Side-chain replacements in a nanobody against a DUF1330 protein

The target was a DUF1330 domain-containing protein from a Gammaproteobacteria bacterium, possibly just one domain of it. Its site was mostly helical, with neighboring strand and loop residues, and mixed hydrophobic side chains with charged ones.

Target sequence: MSAYIICDVQVKDRDYLQQYLDLSVHTLKPYGGQFLAQAGDLEIIEGDWKPGVLVIAEFPSMGKARAWYESVEYSKALKVKPLALSRNMILVDGVHRHQPP

Starting nanobody: QVKLEESGGGSVQAGGSLRLSCAASGHISSILSMGWFRQVPGKEREGVARISTGGGITWYADSVRDRFTISQDNAKNTVYLQMNSLKLEDTAIYYCTLLYRPGENLWGFEEVWGQGTQVTVSS

Predicted structure:
Amino acid sequence: MSAYIICDVQVKDRDYLQQYLDLSVHTLKPYGGQFLAQAGDLEIIEGDWKPGVLVIAEFPSMGKARAWYESVEYSKALKVKPLALSRNMILVDGVHRHQPP
Amino acid sequence: QVKLEESGGGSVQAGGSLRLSCAASGHISSILSMGWFRQVPGKEREGVARISTGGGITWYADSVRDRFTISQDNAKNTVYLQMNSLKLEDTAIYYCTLLYRPGENLWGFEEVWGQGTQVTVSS
Repeated sequence: MSAYIICDVQVKDRDYLQQYLDLSVHTLKPYGGQFLAQAGDLEIIEGDWKPGVLVIAEFPSMGKARAWYESVEYSKALKVKPLALSRNMILVDGVHRHQPP
Repeated sequence: QVKLEESGGGSVQAGGSLRLSCAASGHISSILSMGWFRQVPGKEREGVARISTGGGITWYADSVRDRFTISQDNAKNTVYLQMNSLKLEDTAIYYCTLLYRPGENLWGFEEVWGQGTQVTVSS
């Protein structure tokens, strides 16, 4: 069972971006998080959405994703974030494909 | 081609202490964090502790908080796990991990795992 953090990121400053990434990327794993896409090349197949940098992270549950976002560890990255980037960020529950009997 | 070498595992009685070490070697351009996971056979790996390379941002699993301490020696690219007040439930294979940026892509990160070291706690 999984949940997804999806971010459409607009970079403001590359030096602050590095600081933000250095503080943030390592904070997901303790909460079971892993990146599925991280600034990968994008192809617009159709429609008018023109994302900046797209990031997708997977967590074991909605609860784990929220715990990560609210964590003391991630909060230190959030102090740098406004200098580094702006974003639209959502958390979405995944399909329940592996429900135990 | 970054490699991790763990040491310090072994057997100890409950209530005892062990100190694990993990040294990173190879061409390491930028280390972001180092840490420890553990695995009991037949179960999933679980995080134990992690420390950021800037010094001072630490994370601990609730089950080890206040008993285990993670520390680092940045000059040697080495992380330590001091394990005090060990319990039977701490018996596991302990894996060192390292997260780093291998190249100039700010978004590119790689995680490296050690081969693991056994910690056995007996009554």

Numbering runs sequentially along each chain and follows no antibody scheme. All structures and binding outcomes here were computed, and none were measured. Each replacement was made in the best design so far, called the reference, and compared with it.

Trial 1. Note on W59N: predicted binding went down sharply. The binder's Trp59, in CDR2, had rested against the target's Pro30 and Glu73, and the variant had no reliable pose. Asparagine is much smaller and more polar, so it probably could not replace that packing in the starting design.

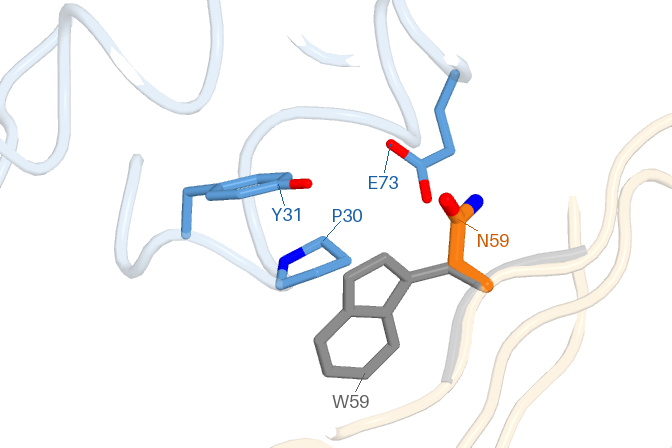
W59N overlaid on the reference pose near the target's Pro30, Tyr31 and Glu73, with the old side chain gray, the new one orange and target residues blue. Each close-up shows one of several predicted models, with close polar atoms joined by dashes; the text follows the consensus of the predictions, so the two can differ.

Trial 2. S33A, when placed in the reference, shifted predicted binding very unfavorably. The binder's Ser33, in CDR1, had sat against the target's His26, and with alanine the complex became uncertain. Only a hydroxyl was removed, which suggested that this small polar group mattered beside the histidine or within the loop.

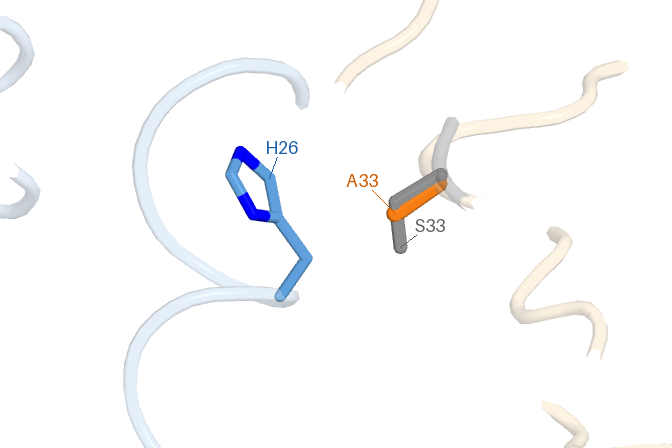
S33A overlaid on the reference pose beside the target's His26.

Trial 3. With W107Q, the reference remained by far the better predicted binder. Trp107, in the binder's CDR3, had covered the target's Leu17, Leu21, Gln38, Ala39, Val53 and Val55. The variant found no convincing position, plausibly because a flexible, polar glutamine was a poor substitute for a broad ring on this largely hydrophobic patch.

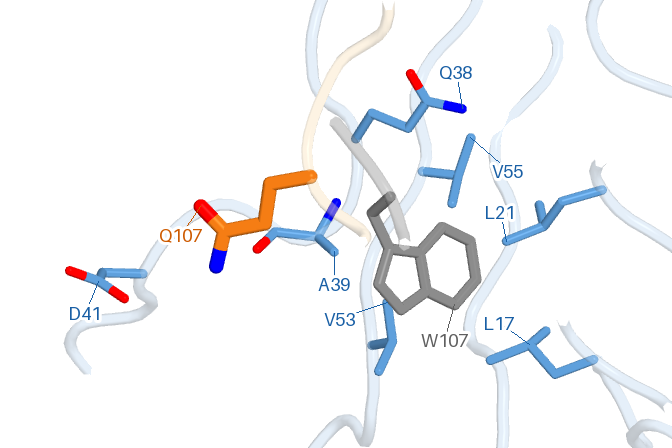
W107Q overlaid on the reference pose among the target's Leu17, Leu21, Gln38, Ala39, Val53 and Val55.

Trial 4. Predicted affinity following S52N decreased steeply. Ser52, in the binder's CDR2, had only grazed the target's His26, yet the variant could not be placed reliably. The larger amide may have been crowded, but so light a contact did not explain the size of the loss.

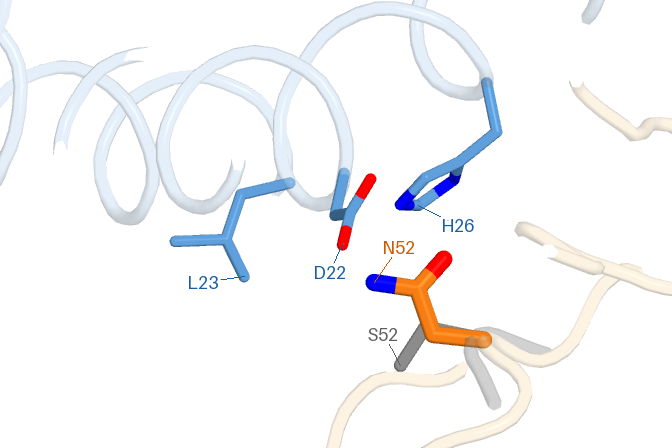
S52N overlaid on the reference pose near the target's Asp22, Leu23 and His26.

Trial 5. In the modelled complex, the F109H variant bound far less favorably than the reference. The binder's Phe109, in CDR3, had leaned on the target's Val25 and Gln38, and histidine left the pose unresolved. It kept a ring, but a more polar one that presumably suited the valine less well.

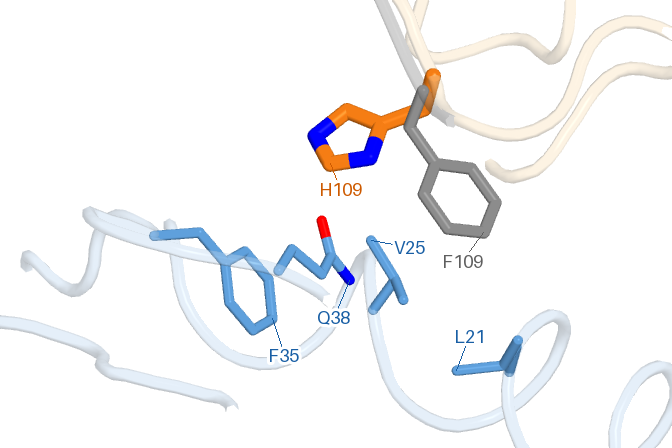
F109H overlaid on the reference pose near the target's Leu21, Val25, Phe35 and Gln38.

Trial 6. Note on S29Y: predicted binding went up, and this became the reference. The binder's Ser29, in CDR1, had made no consistent contact, and tyrosine merely brushed the target's Arg14. Elsewhere, the binder's Leu32 gained packing on the target's Val25, Ile57 reached the target's Leu23, and Trp59 hydrogen-bonded to the target's Glu73. The benefit therefore seemed mostly indirect, perhaps from how the loops settled.

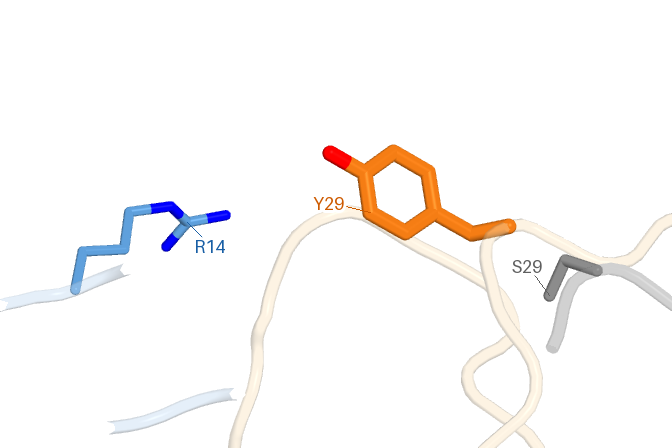
S29Y beside the target's Arg14.

Trial 7. I31Y, introduced into the new reference, moved predicted binding strongly the wrong way. The binder's Ile31, in CDR1, had made only glancing contact with the target's Asp22, and the variant lacked a dependable pose. The contacts did not account for this, though the bulkier ring may have disturbed the loop.

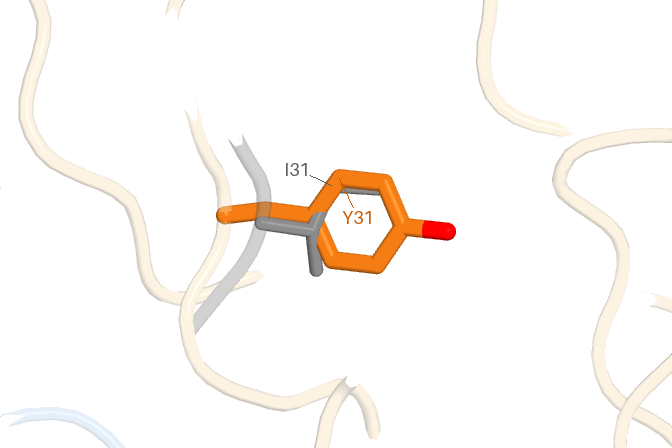
I31Y overlaid on the reference pose, with no target residue close enough to draw.

Trial 8. W107V left the reference well ahead as a predicted binder. The binder's tryptophan had spanned the patch around the target's Leu17, Leu21 and Val53, whereas valine gave no credible complex. Together with the glutamine result, this implied that the patch needed reach and surface area as well as hydrophobicity.

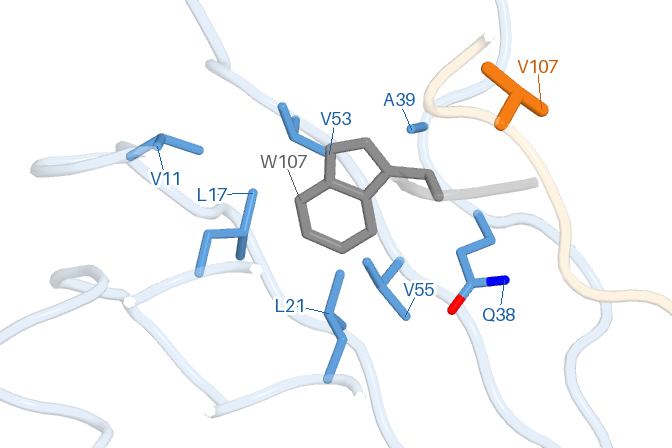
W107V overlaid on the reference pose among the target's Val11, Leu17, Leu21, Ala39 and Val53.

Trial 9. Computed affinity after S33D fell a long way. The binder's serine had lain against the target's His26, and no stable arrangement emerged with aspartate. A carboxylate can pair with histidine, but its extra size and charge apparently did not suit this spot.

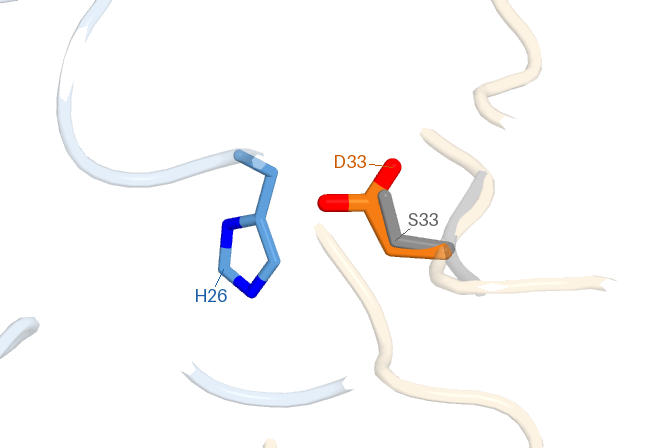
S33D overlaid on the reference pose beside the target's His26.

Trial 10. In the modelled complex, the W59N variant, now made alongside S29Y, bound more favorably than the reference and replaced it. The binder's Trp59 had packed on and hydrogen-bonded to the target's Glu73. Asn59 kept the packing and formed a hydrogen bond to the target's Lys76 instead, a sensible role for an amide among charged residues. The same replacement had fared badly in trial 1, so its value depended on Tyr29, possibly through a change in how CDR2 sat.

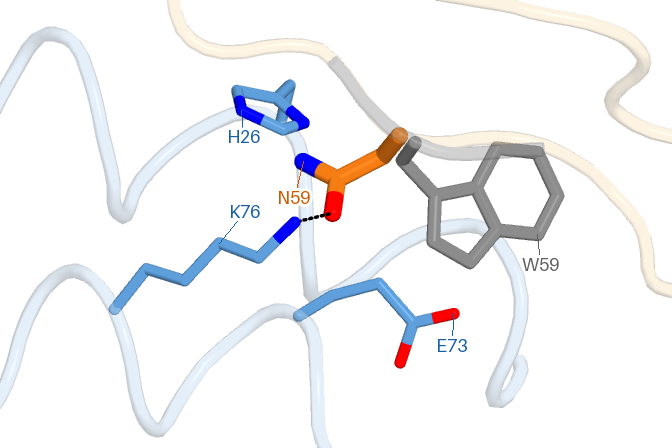
W59N near the target's His26, Glu73 and Lys76.

Trial 11. Note on W107F: predicted binding dropped heavily. The binder's Trp107 had contacted the target's Leu17, Leu21, Ala39 and Val53, but phenylalanine kept only Leu21. The pose shifted, and the binder also lost Leu32's packing and Ser52's backbone hydrogen bond at the target's Asp22, along with Arg50's packing on the target's His26. Even an aromatic substitute seemed too small to anchor the nanobody.

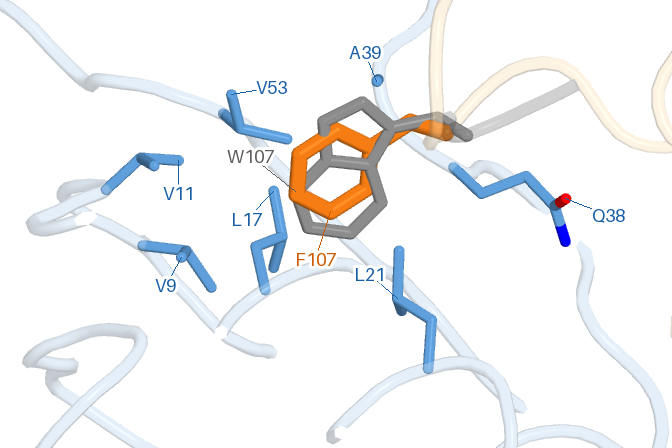
W107F among the target's Leu17, Leu21, Ala39 and Val53.

Trial 12. L99F, once in the reference, shifted modelled binding very unfavorably. Leu99, in the binder's CDR3, had nestled against the target's Val25 and His26. The nanobody moved, and Phe99 met the target's Arg14 and Leu17 instead. The rigid ring probably did not fit the original space, and its new contacts did not compensate.

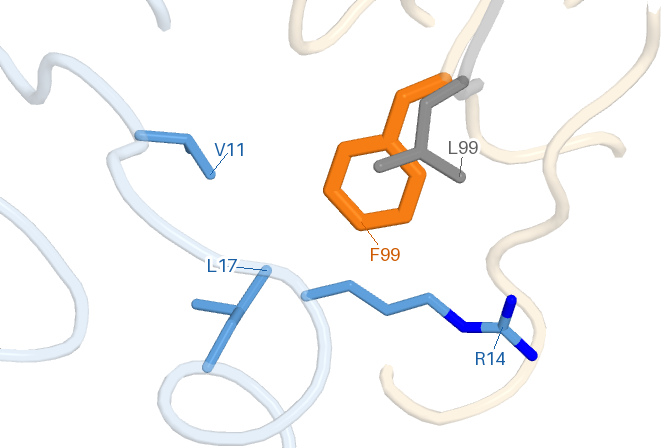
L99F near the target's Val11, Arg14 and Leu17, with the old binder laid onto the new pose.

Trial 13. With S33N, the reference stayed much the stronger predicted binder. The binder's serine had again been against the target's His26, while the variant's placement was uncertain. Since alanine, aspartate and neutral asparagine had all lost, the position appeared to need both serine's small size and its hydroxyl.

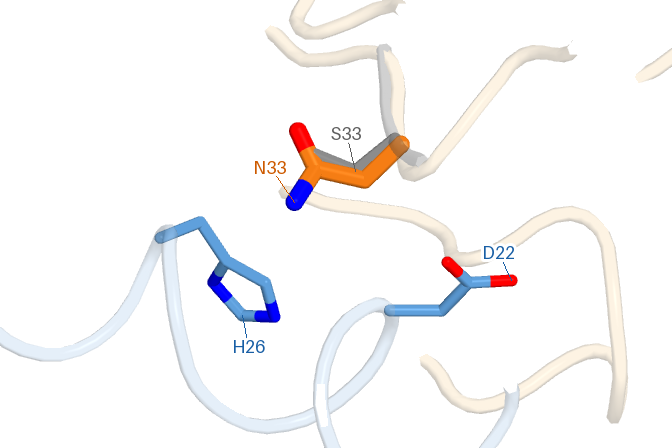
S33N overlaid on the reference pose near the target's Asp22 and His26.

Trial 14. Predicted affinity following L32G increased, and the variant was carried forward. The binder's Leu32, in CDR1, had packed on the target's Asp22 and Val25, whereas glycine only skimmed Asp22. Meanwhile the binder's Phe109 left the target's Phe35 and Gln38 and gained the target's Leu21. Removing the side chain may have freed room for that ring or relaxed CDR1, though the contacts could not distinguish the two.

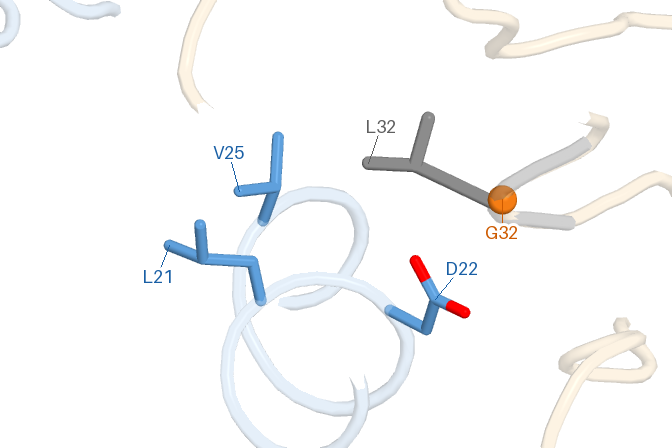
L32G near the target's Leu21, Asp22 and Val25.

Trial 15. In the modelled complex, the L99P variant bound much less favorably than the reference. The binder's leucine had packed on the target's Val25 and His26, and proline yielded no trustworthy pose. Proline is shorter and constrains the backbone, so, with phenylalanine also losing, leucine's particular shape seemed to matter.

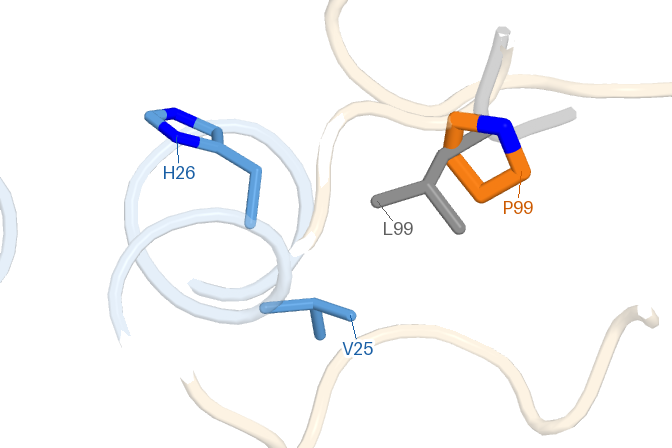
L99P overlaid on the reference pose beside the target's Val25 and His26.

Trial 16. Note on L106M: predicted binding declined steeply. Leu106, in the binder's CDR3, had lain along the target's Arg14 and Gln18, whose side chains offer nonpolar stems. The variant was not placed with confidence. Methionine is similarly hydrophobic but unbranched and more flexible, and may have fitted less snugly.

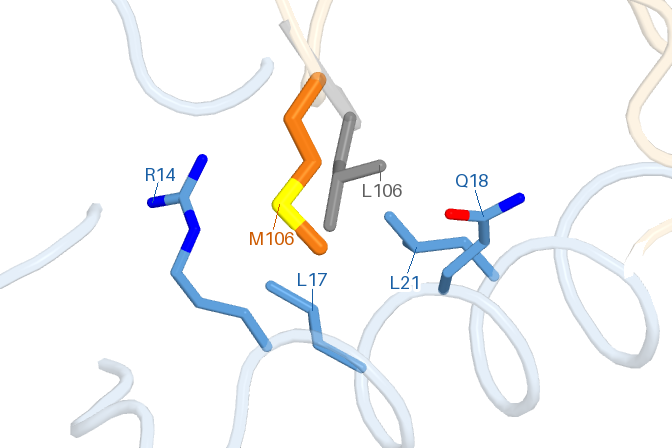
L106M near the target's Arg14, Leu17, Gln18 and Leu21.

Trial 17. R101M, placed in the reference, shifted predicted binding sharply downward. The binder's Arg101, in CDR3, had formed a salt bridge with the target's Asp22, and the variant's pose was unreliable. Methionine kept a long side chain but had no charge, making the lost ion pair the likely cause.

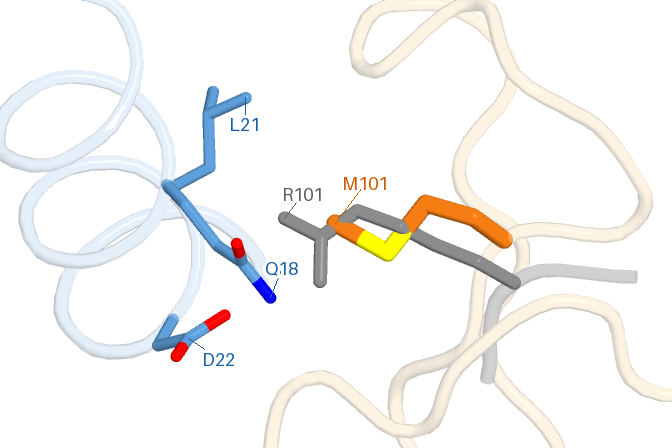
R101M near the target's Gln18, Leu21 and Asp22.

Trial 18. Against L106V, the reference was the far better predicted binder. The binder's leucine had packed on the target's Arg14 and Gln18, and valine left the complex poorly defined. Valine is branched but shorter, so this and the methionine result suggested that both length and branching counted.

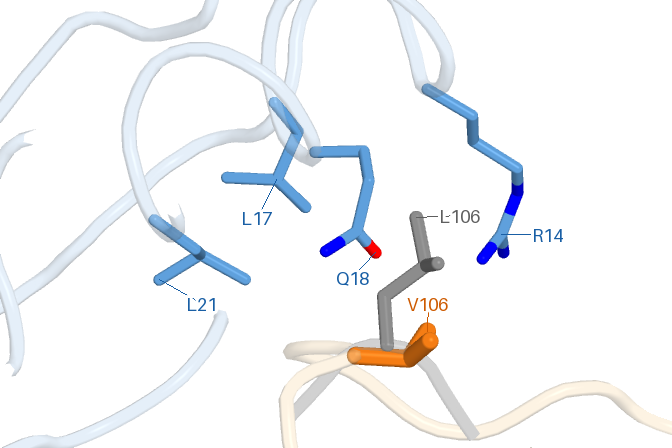
L106V near the target's Arg14, Leu17, Gln18 and Leu21.

Trial 19. Expected affinity after F109Y decreased greatly. The binder's Phe109 had by then settled on the target's Leu21 and Val25, and tyrosine produced no well-defined complex. Like histidine earlier, it added polarity to the ring, which this hydrophobic surface apparently did not accommodate.

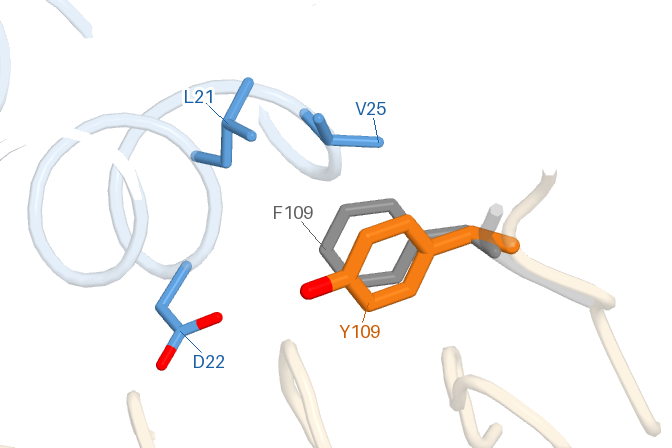
F109Y overlaid on the reference pose near the target's Leu21, Asp22 and Val25.

The best design overall was S29Y+L32G+W59N, which was predicted to bind far better than the start and had a confidently modelled interface.

Final sequence: QVKLEESGGGSVQAGGSLRLSCAASGHIYSIGSMGWFRQVPGKEREGVARISTGGGITNYADSVRDRFTISQDNAKNTVYLQMNSLKLEDTAIYYCTLLYRPGENLWGFEEVWGQGTQVTVSS

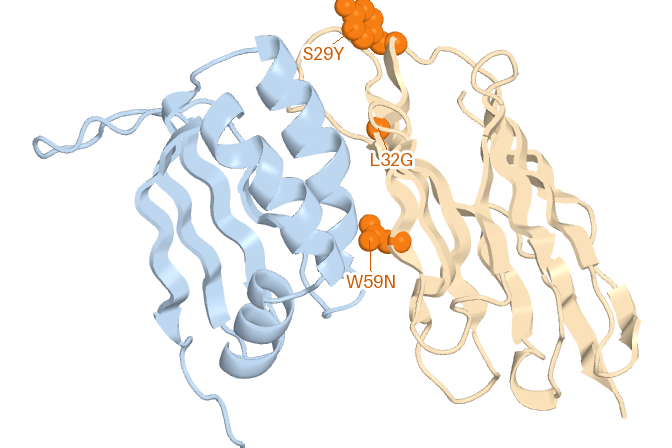
The whole final complex, with the target pale blue, the binder pale orange and the side chains that differ from the start as orange spheres.

For this target, the predictions favored a hydrophobic CDR3 anchor. The binder's Trp107 covered the target's Leu17, Leu21, Gln38, Ala39 and Val53, and every smaller residue tried there lost heavily. Around it, they favored a nonpolar Phe109 on the target's Leu21 and Val25, Leu99 on the target's Val25 and His26, and Leu106 on the target's Arg14 and Gln18.

Polar contacts completed the modelled interface. The binder's Arg101 paired with the target's Asp22, and its Glu111, never varied, paired with the target's Lys29. Small serines were preferred at binder positions 33 and 52, near the target's His26. The gains came from the binder's Tyr29, followed by Asn59 facing the target's Glu73 and Lys76, and then Gly32.

The predictions argued against shrinking the tryptophan anchor, adding polarity to Phe109, reshaping either CDR3 leucine, neutralizing Arg101, replacing either serine or putting tyrosine at binder position 31. They also favored retesting a replacement after the design had changed, since Asn59 helped only once Tyr29 was present.